# Redesigning a nanobody against a carrier domain

Our target was a carrier domain-containing protein from Actinomycetes, possibly just one domain of it.

Target sequence: MTTPDPELVAVLRRHLPELAEDTPIAEDTPLAELGLDSMRAVDLLFDIEDTFGVVLPDEALRADTFTSPAGLRAALDRARSGVSG

Starting nanobody, numbered sequentially along the chain: QVQLVESGGGLVQAGDSLRLSCAASGRTRLIYIVAWFRQAPGKEREFVAAIGWSDEITYYADSVRGRFTISKDNAKNTVNLRMNSLKSEDTAIYYCAAIAIYVTDRIYDEGAYDYWGQGTQVTVSS

Modelled complex:
Amino acid sequence: MTTPDPELVAVLRRHLPELAEDTPIAEDTPLAELGLDSMRAVDLLFDIEDTFGVVLPDEALRADTFTSPAGLRAALDRARSGVSG
Amino acid sequence: QVQLVESGGGLVQAGDSLRLSCAASGRTRLIYIVAWFRQAPGKEREFVAAIGWSDEITYYADSVRGRFTISKDNAKNTVNLRMNSLKSEDTAIYYCAAIAIYVTDRIYDEGAYDYWGQGTQVTVSS
Repeated sequence: MTTPDPELVAVLRRHLPELAEDTPIAEDTPLAELGLDSMRAVDLLFDIEDTFGVVLPDEALRADTFTSPAGLRAALDRARSGVSG
Repeated sequence: QVQLVESGGGLVQAGDSLRLSCAASGRTRLIYIVAWFRQAPGKEREFVAAIGWSDEITYYADSVRGRFTISKDNAKNTVNLRMNSLKSEDTAIYYCAAIAIYVTDRIYDEGAYDYWGQGTQVTVSS
């Protein structure tokens, strides 16, 4: 079982209003199944950028980025490596 | 966030062609897909056509397939709908709409669209 970054999970829970606090979020869990929709994903994006002090580049906003916590982590890792501009 | 402005509507005769444009501005990097919807008087708003912002893959309602062409002008951040062989049934207010940051595959469902223009009237006289 892969456990996501606790800080990322905390951000995710802020944007998933139907999710019980004690429900675990696995790295490959489809976020749409947890209640993420397009508008919440926009708010989530801004929250991630503020929380982690990054700016996600355009290529990080591709379709699979917001599918699961793993996608978000991959985008964060790329932004933290200084690839984003 | 994202602003959409339609233009190009007007009054035409059946059989004519017309081109609608949808200018996108603001945080356009958030856009995943842009679509045209239309609403005829007394009817529900219906899907017309869509195009993927990055991959430019196109989608069409059966009622317009073969007559309408959706395309994107990357230099101007605009999406165009070229409407050929117009019929009186095409009379409607045409709306440009966008889905930001793809989380769903409901491109035909107006409820999935986050940003909407104010609409442009197309009237096709017989």

All the structures and binding effects here were estimated by computation, and only experiments could confirm them.

## 1. Position 99

We began in the nanobody's third binding loop, CDR3, with isoleucine 99 to aspartate, and the mutant scored below the starting design. Neither could be placed reliably on the target, so we had no contacts to explain the cost of trading a hydrophobic side chain for a charge. The starting design remained the current lead.

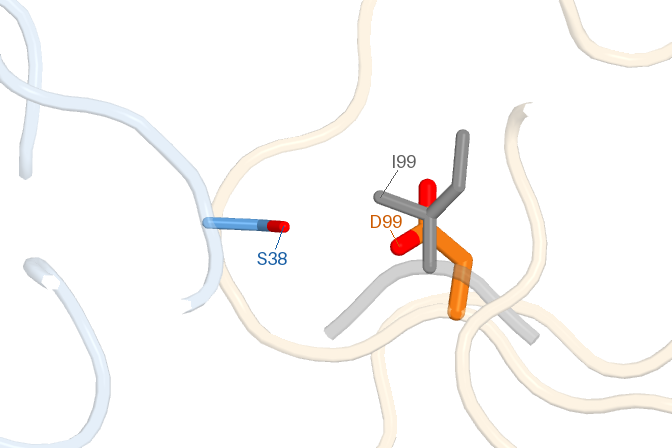
Isoleucine 99 to aspartate, with the old side chain in gray, the new one in orange and the target's Ser38 in blue. Throughout, dashed lines are the polar contacts of just the one model drawn; the text counts only contacts that most of the models share.

## 2. Position 29

Over in the first loop, CDR1, arginine 29 to lysine was predicted to be deleterious. Lysine kept the positive charge but gave up the flat guanidinium group and some hydrogen-bonding capacity. The binding geometry was uncertain, but the result hinted that charge alone was not enough.

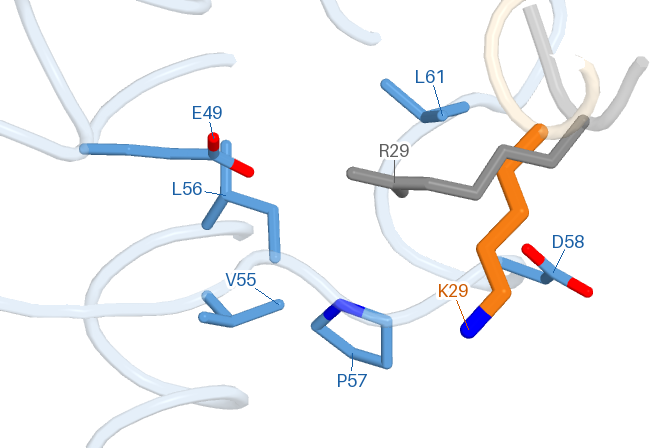
Arginine 29 to lysine, with target residues including Leu56, Asp58 and Leu61.

## 3. Position 29

What about a neutral, polar side chain there? Arginine 29 to glutamine also scored below the current lead, again without a trustworthy pose. Neither a different cation nor an uncharged hydrogen-bond donor stood in for arginine, so we kept it.

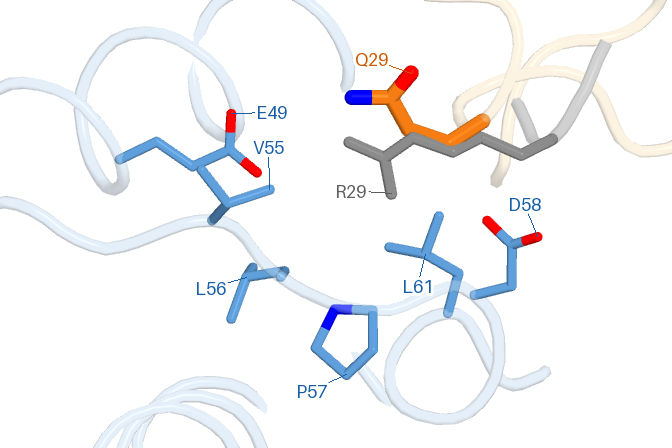
Arginine 29 to glutamine, with the target's Glu49, Val55 to Asp58, and Leu61.

## 4. Positions 29, 32 and 101

This mutant combined arginine 29 to tryptophan and tyrosine 32 to phenylalanine in CDR1 with isoleucine 101 to valine in CDR3. The set was predicted to be deleterious. A charge, a hydroxyl and a methyl group disappeared together, and no dependable contacts told us which mattered.

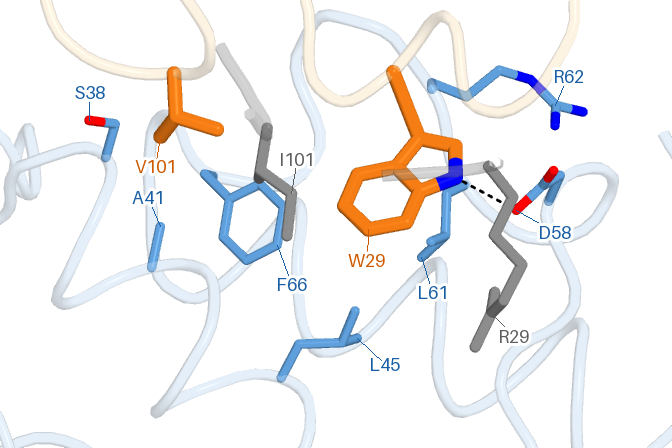
Isoleucine 101 to valine and arginine 29 to tryptophan, with target residues including Leu45, Asp58 and Phe66.

## 5. Positions 99, 103 and 115

Within CDR3, isoleucine 99 to tryptophan, valine 103 to arginine and tyrosine 115 to isoleucine together scored below the current lead. They added bulk at the first site, added charge at the second and removed a ring at the third. The complex was too uncertain to suggest a cause.

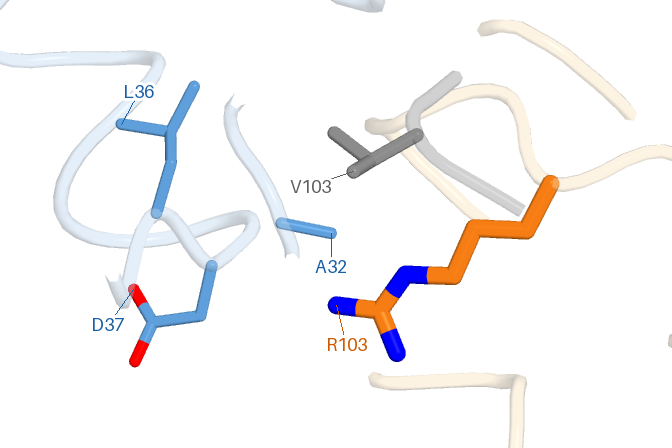
Valine 103 to arginine, with the target's Ala32, Leu36 and Asp37, and the old binder laid onto the new pose.

## 6. Positions 27, 29 and 102

Next came arginine 27 to lysine and arginine 29 to isoleucine in CDR1, plus tyrosine 102 to tryptophan in CDR3. The predicted effect was deleterious, and the pose stayed unresolved. Losing the binder's Arg29 had been costly before, but either companion could have contributed.

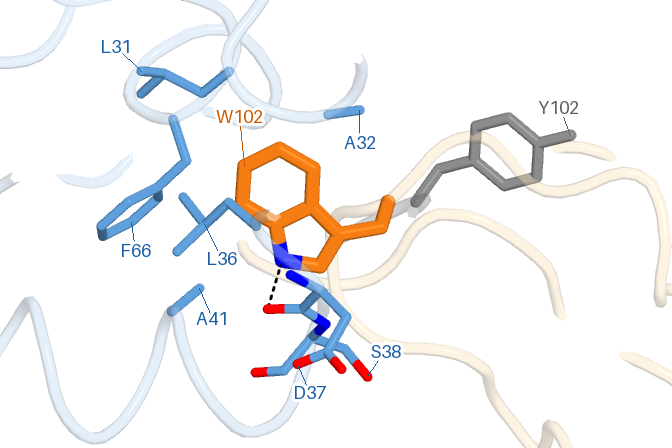
Tyrosine 102 to tryptophan, with the old binder superimposed on the new pose and target residues including Leu36, Ser38 and Phe66.

## 7. Positions 27 and 102

Pairing arginine 27 to lysine with tyrosine 102 to phenylalanine gave a mutant that scored below the current lead. Both replacements were conservative, preserving a charge in CDR1 and a ring in CDR3. We had no reliable structure to account for the decline.

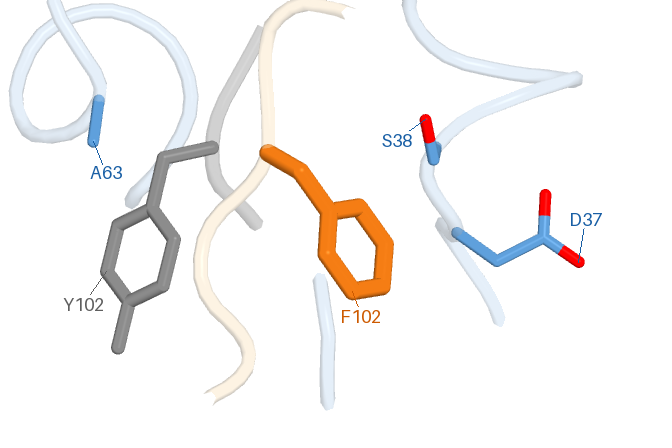
Tyrosine 102 to phenylalanine, with the target's Asp37, Ser38 and Ala63.

## 8. Positions 99, 101 and 103

Isoleucine 99 to methionine, isoleucine 101 to aspartate and valine 103 to leucine were jointly predicted to be deleterious. Putting a carboxylate into this hydrophobic stretch of CDR3 was the sharpest chemical change, but without a credible pose or a separate test it was only a suspect.

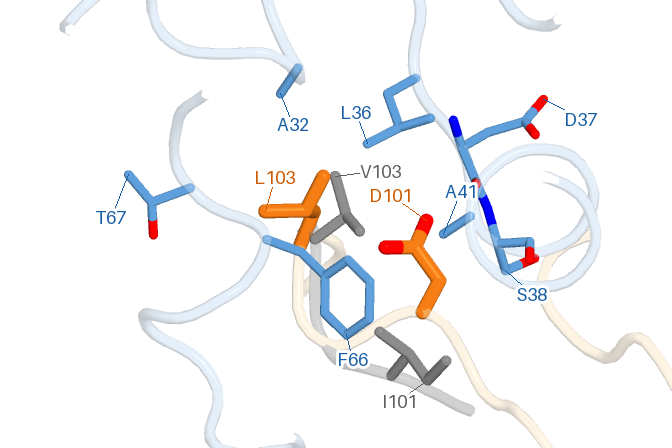
Isoleucine 101 to aspartate and valine 103 to leucine, with target residues including Leu36, Ala41 and Phe66.

## 9. Position 115

At the end of CDR3, tyrosine 115 to phenylalanine was predicted to be neutral. The hydroxyl seemed to matter little in this still poorly placed binder. The current lead kept its tyrosine.

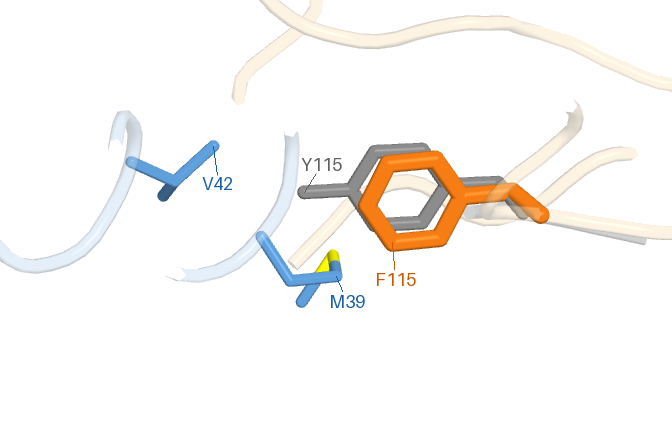
Tyrosine 115 to phenylalanine, with the target's Met39 and Val42.

## 10. Positions 99, 114 and 115

Both ends of CDR3 then changed, with isoleucine 99 to aspartate, aspartate 114 to alanine and tyrosine 115 to isoleucine. This mutant scored below the current lead. The first replacement had already been unfavorable alone, and with no usable contacts we learned little about the others.

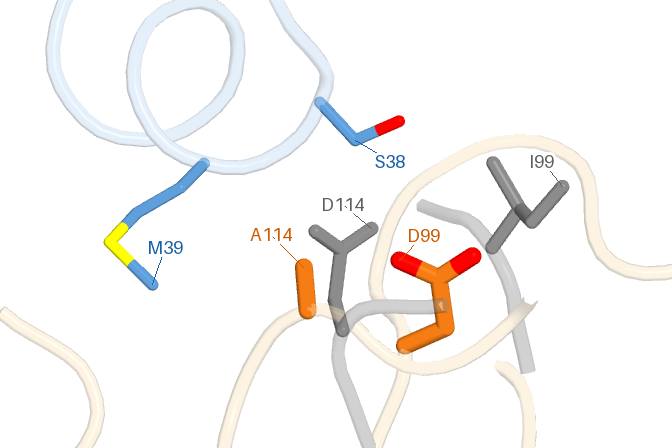
Aspartate 114 to alanine and isoleucine 99 to aspartate, with the target's Ser38 and Met39.

## 11. Positions 99, 101 and 102

For isoleucine 99 to asparagine, isoleucine 101 to tryptophan and tyrosine 102 to isoleucine, the predicted effect was deleterious. Bulk and polarity were redistributed along CDR3, yet no clear binding mode emerged to explain the result. We still held the starting design.

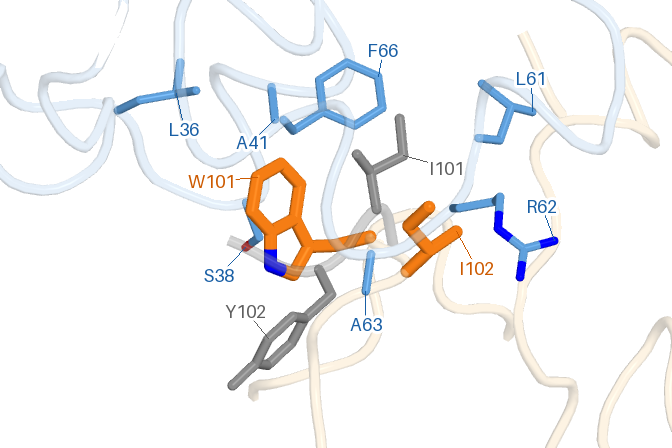
Isoleucine 101 to tryptophan and tyrosine 102 to isoleucine, with target residues including Ala41, Leu61 and Phe66.

## 12. Positions 33, 56 and 104

Here each loop received a replacement: isoleucine 33 to alanine in CDR1, glutamate 56 to aspartate in CDR2 and threonine 104 to aspartate in CDR3. The modelled interface improved, and this mutant became the current lead.

Now we had a pose we could read. The binder's Asp104 rested against the target's Ala32, while its Ala33 and Asp56 made no consistent contact with the target. Those shorter side chains may have helped the loops settle, but no single replacement could take the credit. All three went forward.

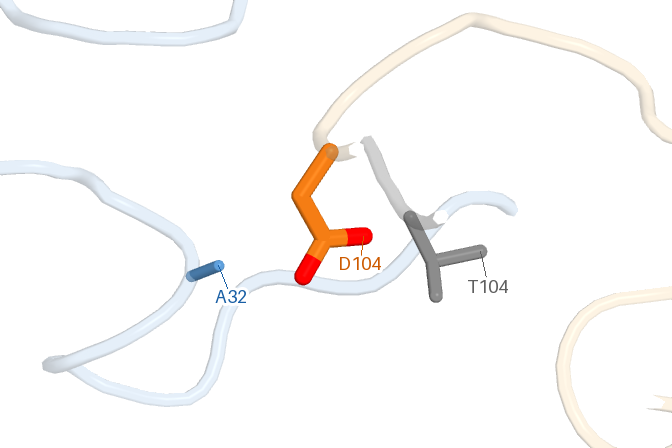
Threonine 104 to aspartate, with the target's Ala32.

## 13. Position 112

Alanine 112 to glycine, in CDR3, scored above the current lead and was kept. Both residues only grazed the target's Ser38, so local contacts did not explain the gain. Elsewhere, the binder's Arg29 began to lean on the target's Leu61. Perhaps removing the methyl group, or freeing the backbone, let the nanobody sit differently.

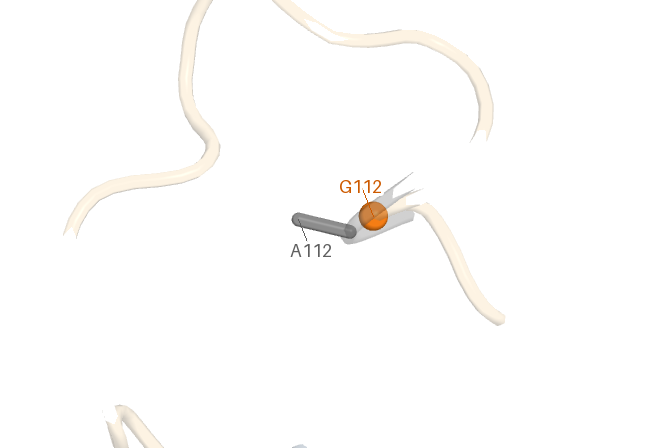
Alanine 112 to glycine, with no target residue near enough to be drawn.

## 14. Position 112

At the same site, glycine 112 to serine was predicted to be strongly deleterious. Glycine had merely brushed the target's Ser38, yet with serine the whole pose became unreliable. Since glycine had outperformed alanine too, the loop plausibly needed either the space or a backbone conformation that side chains disfavor. Gly112 stayed.

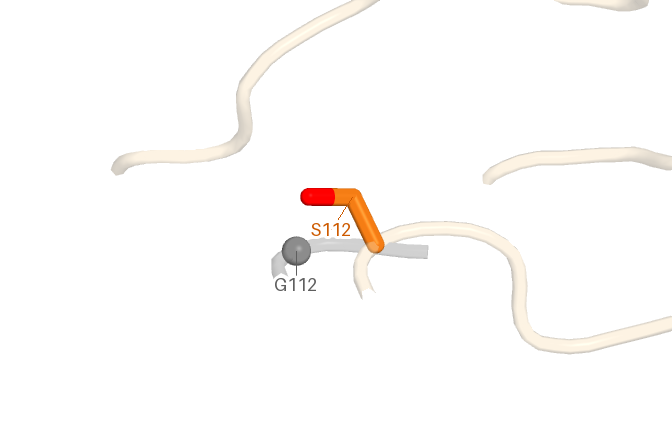
Glycine 112 to serine, with no target residue within drawing range.

## 15. Positions 54, 101 and 103

Serine 54 to methionine in CDR2 arrived with isoleucine 101 to leucine and valine 103 to serine in CDR3. The modelled interface deteriorated sharply, and we kept none of them.

In the current lead, Ser54 lay against the target's Arg62. The binder's Ile101 nestled among the target's Ala41, Val42, Leu45 and Phe66, a largely helical hydrophobic patch, and its Val103 covered the target's Ala32, Leu36 and Asp37. The mutant had no dependable pose. Methionine may have been too long, leucine differently branched, or serine too small and polar; we could not separate these possibilities.

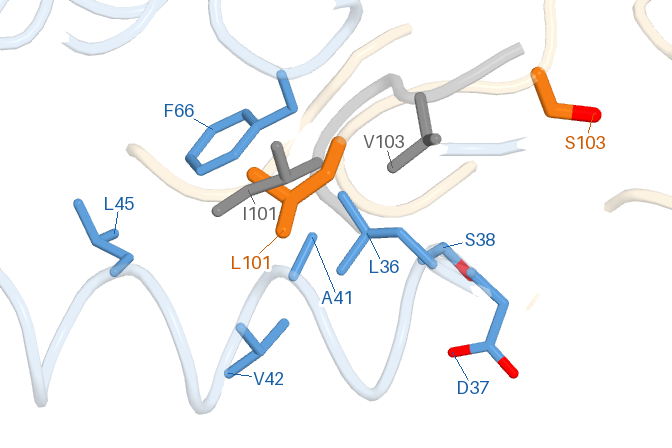
Isoleucine 101 to leucine and valine 103 to serine, with target residues including Leu36, Val42, Leu45 and Phe66.

## 16. Position 52

In CDR2, glycine 52 to arginine was predicted to be beneficial, and it joined the current lead.

Neither residue held a steady contact with the target. However, the backbones of the binder's Thr28 and Ile31 gained hydrogen bonds to the target's Arg62, and the binder's Tyr32 settled against that same arginine. Meanwhile, its Tyr115 lost contact with the target's Met39. The benefit therefore looked indirect, possibly through a repositioning of CDR1.

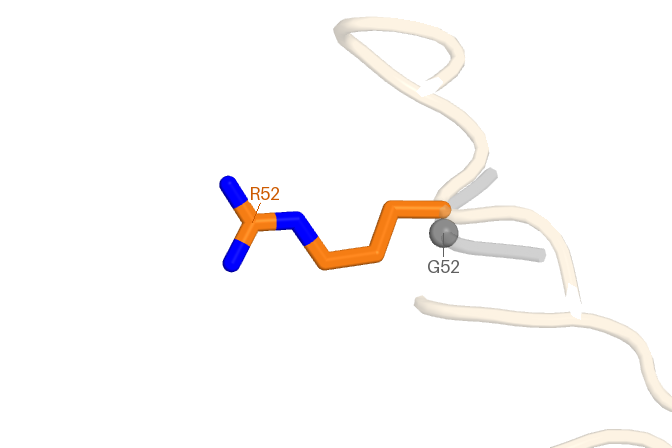
Glycine 52 to arginine, with no target residue close enough to appear.

## 17. Positions 29 and 100

With arginine 29 to serine in CDR1 and alanine 100 to arginine in CDR3, the mutant scored far below the current lead and was set aside.

The binder's Arg29 had formed a salt bridge with the target's Asp58, hydrogen-bonded to the backbone of its Leu56 and lain along its Leu61. The backbone of the binder's Ala100 had hydrogen-bonded to the target's Ser38. After the replacements, no reliable pose remained. Serine probably lacked the necessary reach and charge, in keeping with the earlier preference for arginine, although a bulky Arg100 could also have crowded the interface.

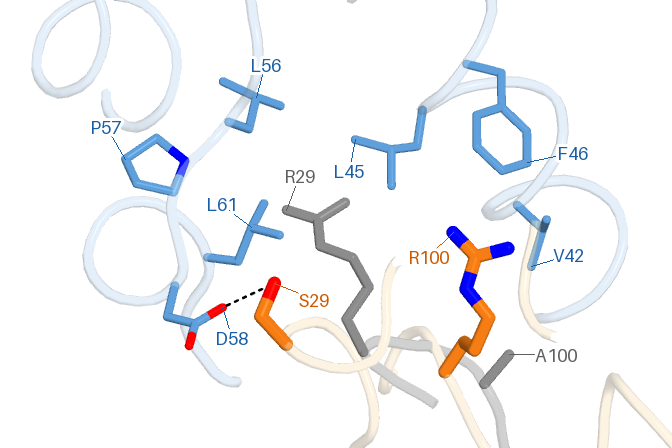
Arginine 29 to serine and alanine 100 to arginine, with target residues including Val42, Leu56, Asp58 and Leu61.

## 18. Positions 27 and 32

CDR1 then received arginine 27 to tyrosine and tyrosine 32 to tryptophan. The modelled interface improved, and both were retained.

Each position kept its partner: Tyr27 met the target's Phe46, and Trp32 met the target's Arg62. Tyrosine may have offered better ring-to-ring packing, and tryptophan a broader face for the arginine's positive charge, though neither was tested alone. The binder's Leu30 also gained contact with the target's Val42, and its Tyr115 returned to the target's Met39.

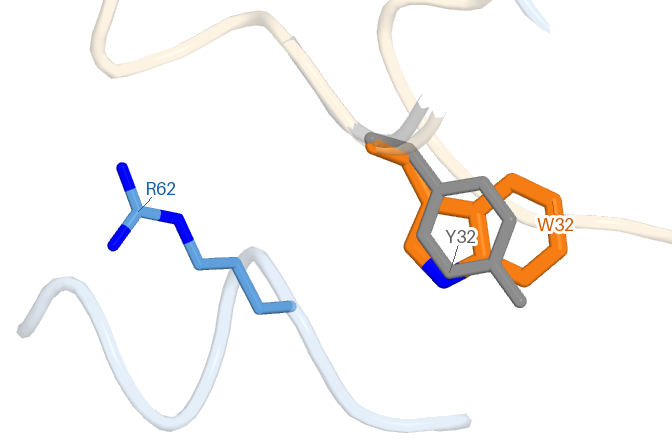
Tyrosine 32 to tryptophan, with the target's Arg62.

## What this target wanted from a binder

That mutant was the best overall, scoring far above the start with a confidently modelled interface. It carried the new residues Tyr27, Trp32, Ala33, Arg52, Asp56, Asp104 and Gly112.

Final sequence: QVQLVESGGGLVQAGDSLRLSCAASGYTRLIWAVAWFRQAPGKEREFVAAIRWSDDITYYADSVRGRFTISKDNAKNTVNLRMNSLKSEDTAIYYCAAIAIYVDDRIYDEGGYDYWGQGTQVTVSS

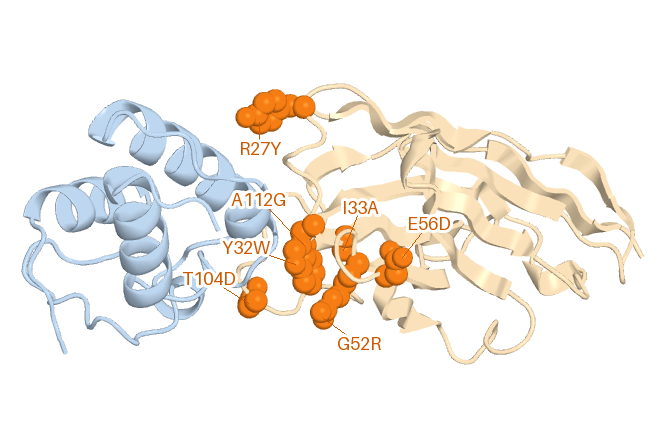
The final complex, with the target in pale blue, the binder in pale orange and side chains that differ from the start as orange spheres.

So what did the predictions favor? In CDR3, they favored branched hydrophobic side chains: Ile101 against the target's Ala41, Val42, Leu45 and Phe66, and Val103 against its Ala32, Leu36 and Asp37. Polar contacts framed that packing, as the binder's Asp114 and the backbones of its Ala100 and Ile101 hydrogen-bonded to the target's Ser38. Aromatic rings extended the surface, with Tyr102 on the target's Asp64 and Thr67, and Tyr115 on its Met39.

In CDR1, they favored arginine at position 29, long and charged enough to engage the target's Leu56, Asp58 and Leu61. Around it, they favored aromatics at 27 and 32, facing the target's Phe46 and Arg62, while Leu30 covered the target's Val42 and Phe46. Gly112 and Arg52 each helped the binder in the models with little or no direct contact.

The clearest things to avoid were replacing Arg29, putting aspartate at 99 and adding a side chain at 112. Combined replacements argued, less decisively, against bulk at 54 or 100 and against disturbing positions 101 to 103. Overall, the predictions favored preserving the binder's hydrophobic center and salt bridge while adjusting the loop residues around them.